A minibinder against a minor tail protein from Croceicoccus

The surface covered by the binder, on a minor tail protein from Croceicoccus, consisted of an exposed strand edge and a neighbouring patch of aromatic side chains bordered by loops. Every structure and binding outcome described here was predicted by computation, and none was measured.

The target sequence was: MPAPEIDALPPVPLRTEAAGTFTPKAETFLDSLDTFRMQVNAFGDYLDSYTPEGSPTQEWAPNWTGDASWYLPVTSAMTIDQGNAQIGTGTITVEKSTNAAPGTFVSASLPVTLEAGAWLKVTASGVSGFCATHLVKL

The 66-residue starting binder was: GYLIFNIPFTFPKSIPLEEIEEELLREADRVVKEDPNAELLHMQIMVDKASPYADAIITFLKRLPR

This is the structural model for those sequences.
Amino acid sequence: MPAPEIDALPPVPLRTEAAGTFTPKAETFLDSLDTFRMQVNAFGDYLDSYTPEGSPTQEWAPNWTGDASWYLPVTSAMTIDQGNAQIGTGTITVEKSTNAAPGTFVSASLPVTLEAGAWLKVTASGVSGFCATHLVKL
Amino acid sequence: GYLIFNIPFTFPKSIPLEEIEEELLREADRVVKEDPNAELLHMQIMVDKASPYADAIITFLKRLPR
Repeated sequence: MPAPEIDALPPVPLRTEAAGTFTPKAETFLDSLDTFRMQVNAFGDYLDSYTPEGSPTQEWAPNWTGDASWYLPVTSAMTIDQGNAQIGTGTITVEKSTNAAPGTFVSASLPVTLEAGAWLKVTASGVSGFCATHLVKL
Repeated sequence: GYLIFNIPFTFPKSIPLEEIEEELLREADRVVKEDPNAELLHMQIMVDKASPYADAIITFLKRLPR
């Protein structure tokens, strides 16, 4: 998303200009200062809210040394698929929720489409020693 | 910069998993609402058969002030 624009200030009035030209230019310049202030503040708000796109969470490698469930919050709609094959022992199952009922999980298969406000739940069962899988955002 | 921090929890296994999930969701929501620099990364619930407890971890990414 592009940053808010800041308009150029009007020309500065010069003391060499005739009074009929100087006064309107001075009034225009002074009137622009409140707009300039508001645009600078808007740009500041943009910077304060700026979050780099391409978050490091584009891939995940949940891993387990025993039976456990791993939960991922989804902040923007996305599709997640299997990356590299599972390593280790155990059975991995996938469930998802919805924005309307984020704590209610239903069975899902990869690739899985998730809406913003939903969760992905990945469960490993029958783990002996070690288990890991690899998930990638499409 | 950033840092990663964890909040651990322990629950008796007598508490249904759905209730543990709901409590963790509420706690994660509370943390991110109270700290605008915190972002939820993931959470995990461990249900080791040998233990009478279920352990859980909520993992956050925190933006450090400049």

The binder's second strand ran along that edge, with M43, I45 and the loop residue V47 making backbone hydrogen bonds to target Y71, S69 and D67, respectively. Its first helix lay over target Y71, F105 and W119. In each round a script made replacements in the template, the best design up to that point.

Round 1 made H42->W/M46->Y in the second strand, where H42 rested on target W70 and M46 on target A68. The predicted affinity class was essentially unaltered, and the template was kept. W42 reached target W60 as well as W70, Y46 stayed on A68, and binder Q44 also met W70, but the added contact brought no evident benefit.

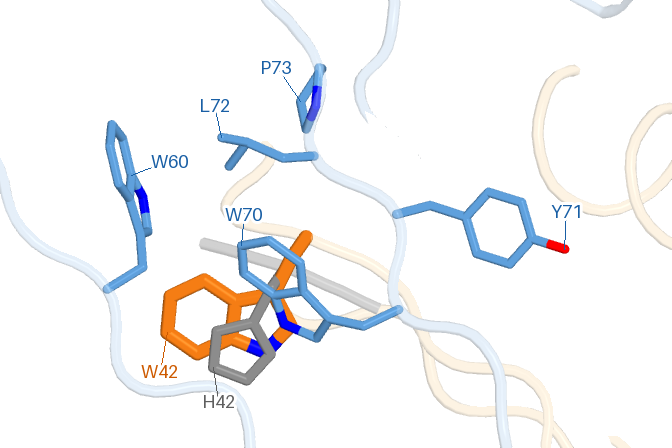
H42->W is shown near target W60 and W70, with the old side chain gray, the new one orange and target residues blue. The close-ups each come from a single predicted structure, whose polar contacts are dashed; some don't hold up in repeat predictions, and the text doesn't count them.

Round 2 made L40->M/Q44->M in the same strand, where L40 lay against target P73 and W119, and Q44 against target A68. Computed affinity stood far below that of the template. No reliable pose emerged to show which replacement was responsible.

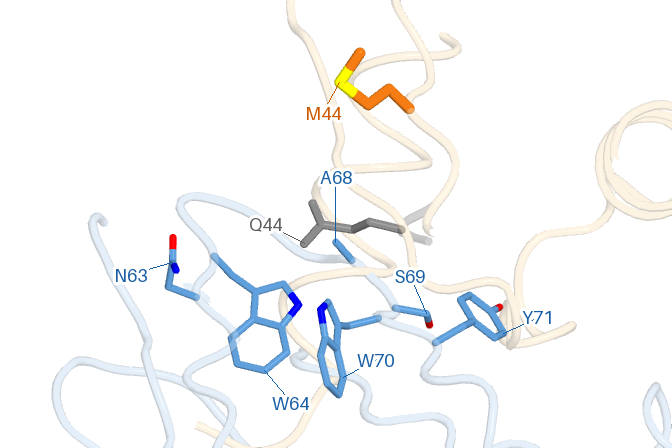
Q44->M is overlaid on the template's pose near target W64, A68 and W70.

Round 3 revisited those contacts with L40->F/Q44->M. Predicted binding suffered greatly, and the pose was again uncertain. The shared methionine suggested that position 44 needed a polar group, although both substitutes for L40 might also have fitted poorly.

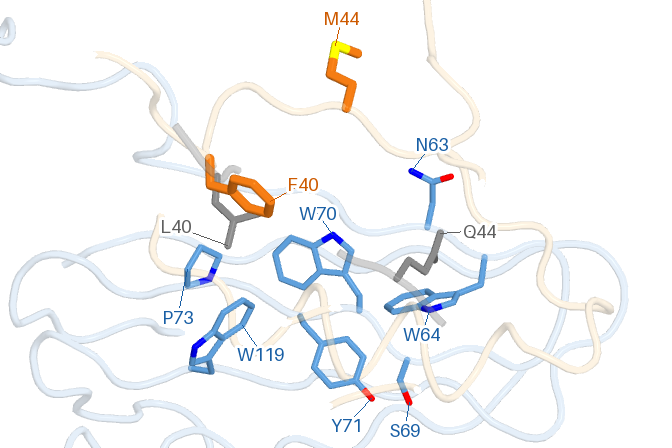
L40->F/Q44->M is overlaid on the template's pose near target W64, P73 and W119.

Round 4 made L41->S/I45->H. L41 only grazed target L72 and P73, whereas I45 paired with target S69 and leaned on Y71. The modelled affinity class was severely compromised, with no dependable pose. Loss of hydrophobic side chains from the pairing strand was a plausible cause.

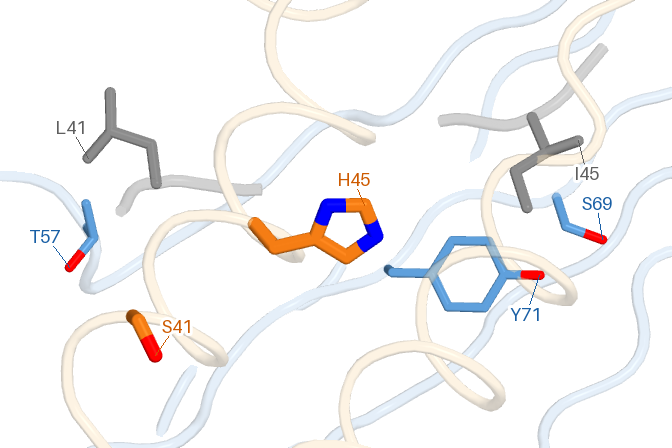
L41->S/I45->H is overlaid on the template's pose near target T57, S69 and Y71.

Round 5 made M43->A/V47->H. Both old residues bonded to the target's backbone, and M43 also touched target Y71 and W119. Expected affinity stood about level with that of the template, which was retained. Both backbone bonds survived. A43 lost the aromatic contacts, while H47 settled against target D67, A68 and S69 and hydrogen-bonded to the serine, so a gain may have offset a loss.

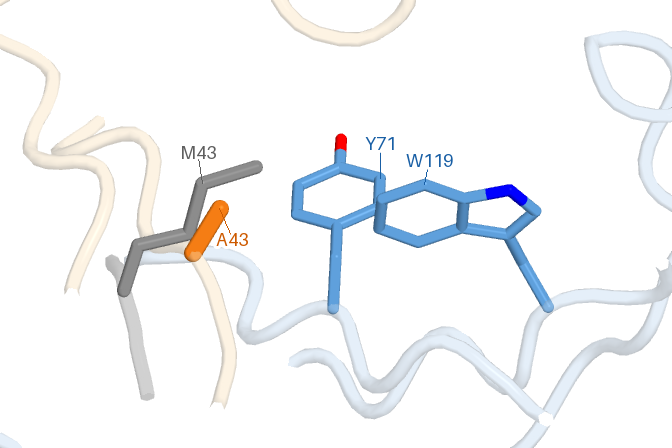
M43->A is shown beside target Y71 and W119.

Round 6 made L41->A/H42->F, at the strand positions that brushed target L72 and P73 and rested on target W70, respectively. Computed binding suffered heavily, and the binder could not be placed with confidence. Since position 42 had already tolerated an aromatic replacement, suspicion fell on shortening L41.

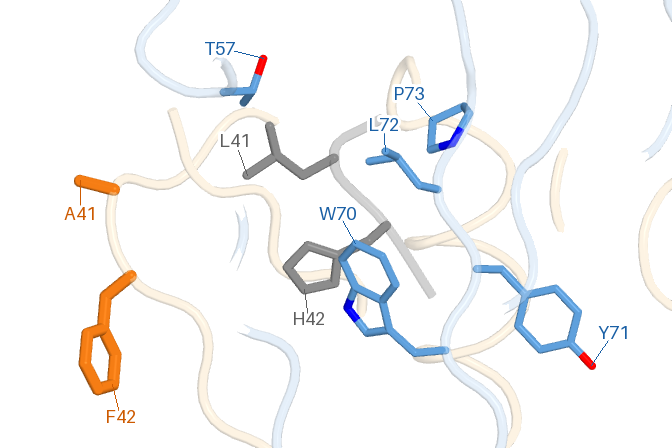
L41->A/H42->F is overlaid on the template's pose near target W70, L72 and P73.

Round 7 made L25->K/I45->N, where the helix residue L25 touched target W119 and I45 lay on target Y71. The predicted affinity class was severely compromised, and no trustworthy pose was found. Charged or polar groups were probably poor substitutes for hydrocarbon against these rings, though their effects could not be separated.

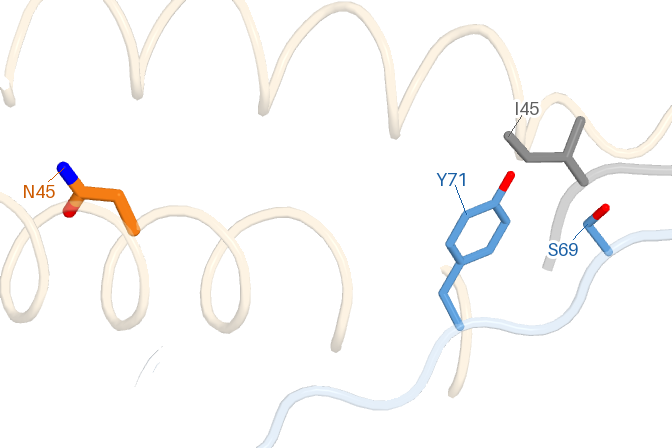
I45->N is overlaid on the template's pose near target S69 and Y71.

Round 8 made L17->R/E21->I in the helix. L17 skimmed target Y71 and K121, while E21 hydrogen-bonded to that tyrosine, formed a salt bridge with that lysine and touched target F105. Modelled affinity stood far below that of the template, with the pose unresolved. Isoleucine could supply neither polar bond, and arginine may have repelled the lysine.

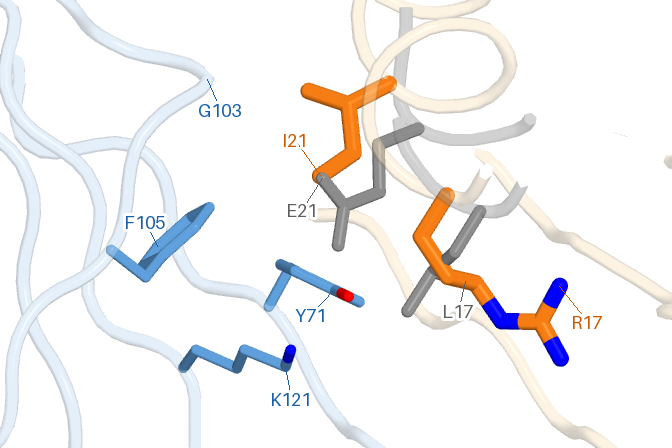
L17->R/E21->I is shown with target Y71, F105 and K121.

Round 9 made M43->S/I57->T. M43 lay on target Y71 and W119, while I57, in the third strand, had no lasting target contact. Predicted binding suffered greatly, and no firm pose resulted. Alanine had been tolerated at 43 alongside H47, so the cause might have been serine's polarity, the absence of that histidine, or a fold weakened at 57.

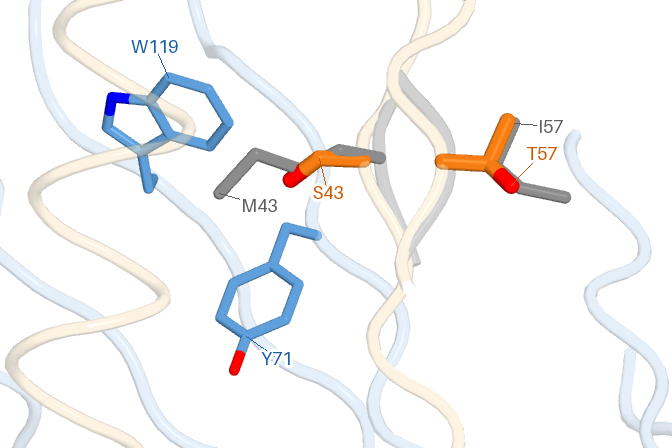
M43->S/I57->T is overlaid on the template's pose near target Y71 and W119.

Round 10 made N6->D/L25->F. N6, in the first strand, had no regular partner on the target, and L25 touched target W119. The computed affinity class was greatly improved, and this design became the template. F25 kept that contact and added target G103 and F105, while binder Q44 gained a hydrogen bond to target W64. The larger ring probably filled the aromatic patch better. D6 made no persistent contact, although an indirect contribution could not be excluded.

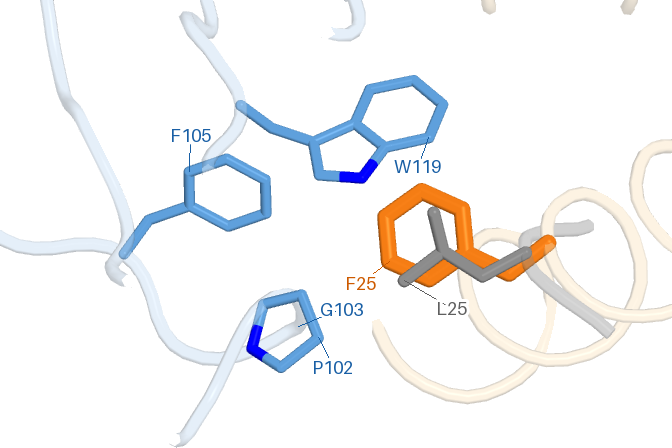
L25->F is shown among target P102, G103, F105 and W119.

Round 11 made L40->V/Q44->E. In the new template L40 touched target P73 and W119, and Q44 both lay against and hydrogen-bonded to target W64. Predicted affinity stood above that of the template, and both replacements were carried forward. V40 held the same partners, while E44 kept the hydrogen bond and now rested on target W70. Valine's preference for strands, or a carboxylate's strength as a hydrogen-bond acceptor, could have accounted for the gain.

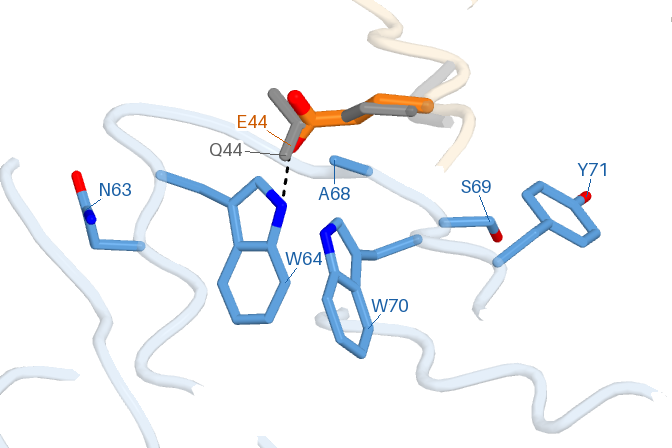
Q44->E is shown near target W64, A68 and W70.

Round 12 made H42->M/E44->N, where both old residues touched target W70 and E44 bonded to target W64. Modelled binding was largely unaffected, and the template stayed. M42 remained on the tryptophan, while N44 left it but preserved the hydrogen bond, consistent with a need for polarity more than charge at 44.

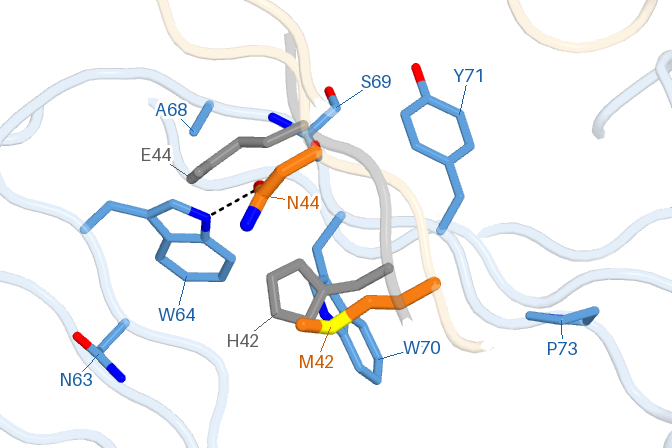
H42->M/E44->N is shown near target W64, W70 and P73.

Round 13 made E18->K/H42->M. The helix residue E18 had no consistent target contact, and H42 rested on target W70. The expected affinity class was severely compromised. The pose shifted and M42 lost its partner, while binder A28 and D29 met target W119 and D29 also reached target P102. Because M42 had just been tolerated, the charge reversal was the likelier cause, perhaps through repulsion of target K121.

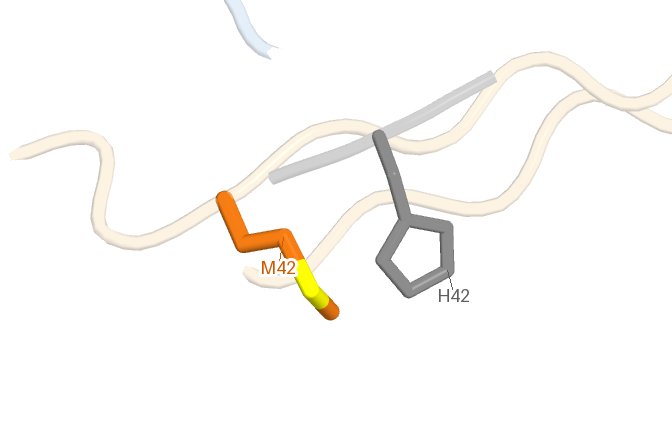
H42->M is shown with the old binder overlaid on the new pose.

Round 14 made L41->M/M46->N. L41 lightly touched target L72 and P73, as M46 did target D67 and A68. Computed affinity stood roughly level with that of the template, which was kept. Both new residues remained marginal, with N46 also brushing target W64. Methionine may have preserved bulk at 41 that serine and alanine lacked, though target contacts did not explain such a need.

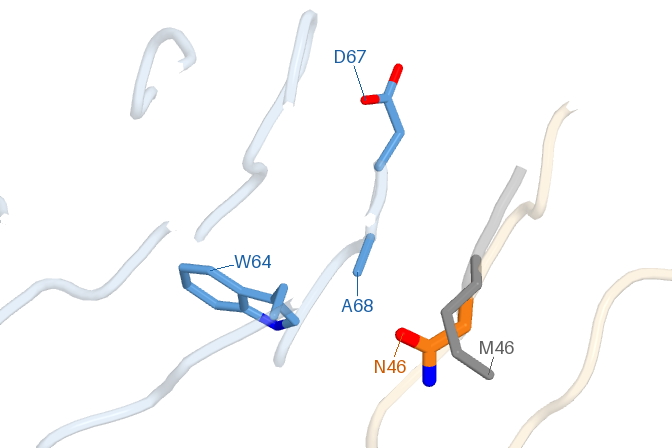
M46->N is shown near target W64, D67 and A68.

Round 15 made E21->H/H42->D, where E21 bonded to target Y71 and K121, and H42 lay on target W70. Predicted binding suffered. The binder adopted a different pose, with H21 against target P73 and W119 and D42 hydrogen-bonded to target W60. As in round 8, removing the glutamate may have released an anchor, although neither round changed it alone.

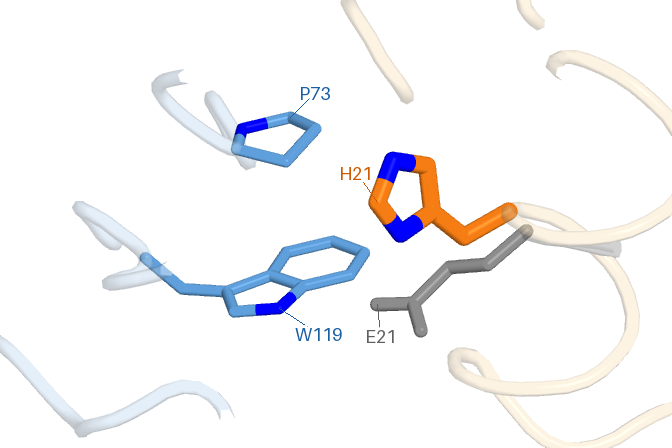
E21->H is shown near target P73 and W119, with the old binder overlaid on the new pose.

Round 16 made E22->D/E34->A, at two helix positions without stable target contacts. The modelled affinity class was essentially unaltered, and the template was retained. Neither new residue engaged the target, which probably explained the tolerance.

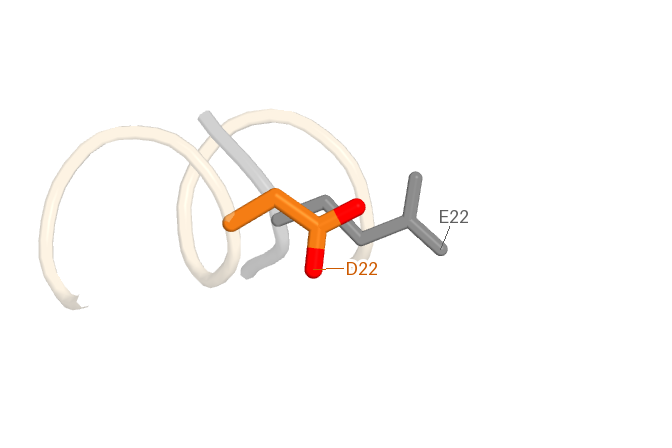
E22->D is shown in close-up on the binder.

The best design overall came from round 11. It carried N6->D/L25->F/L40->V/Q44->E, had a confidently modelled interface, and was predicted to bind far better than the start.

Its sequence was: GYLIFDIPFTFPKSIPLEEIEEELFREADRVVKEDPNAEVLHMEIMVDKASPYADAIITFLKRLPR

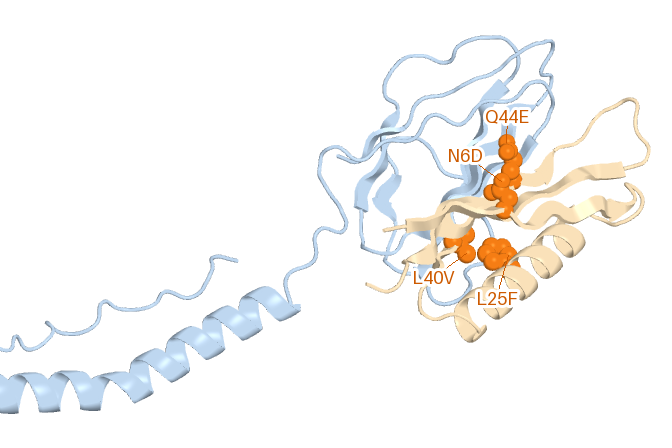
The whole final complex is shown with the target pale blue, the binder pale orange and side chains that differ from the start as orange spheres.

The predictions favored a binder that paired its backbone with the target's strand edge through positions 43, 45 and 47 and covered the adjacent rings with hydrophobic side chains. These were phenylalanine at 25 against target P102, G103, F105 and W119, valine at 40 against target P73 and W119, and methionine at 43 and isoleucine at 45 on target Y71. Around them, the predictions favored glutamate at 21 for target Y71 and K121, and a hydrogen-bonding side chain at 44 for target W64. Position 42 accepted histidine, tryptophan or methionine against target W70.

The disfavored designs had lost E21, or carried polar residues at 25 or 45, serine at 43, methionine at 44, small residues at 41, or positive charges at 17 or 18. Because every replacement came in a pair, each of these preferences remained an inference.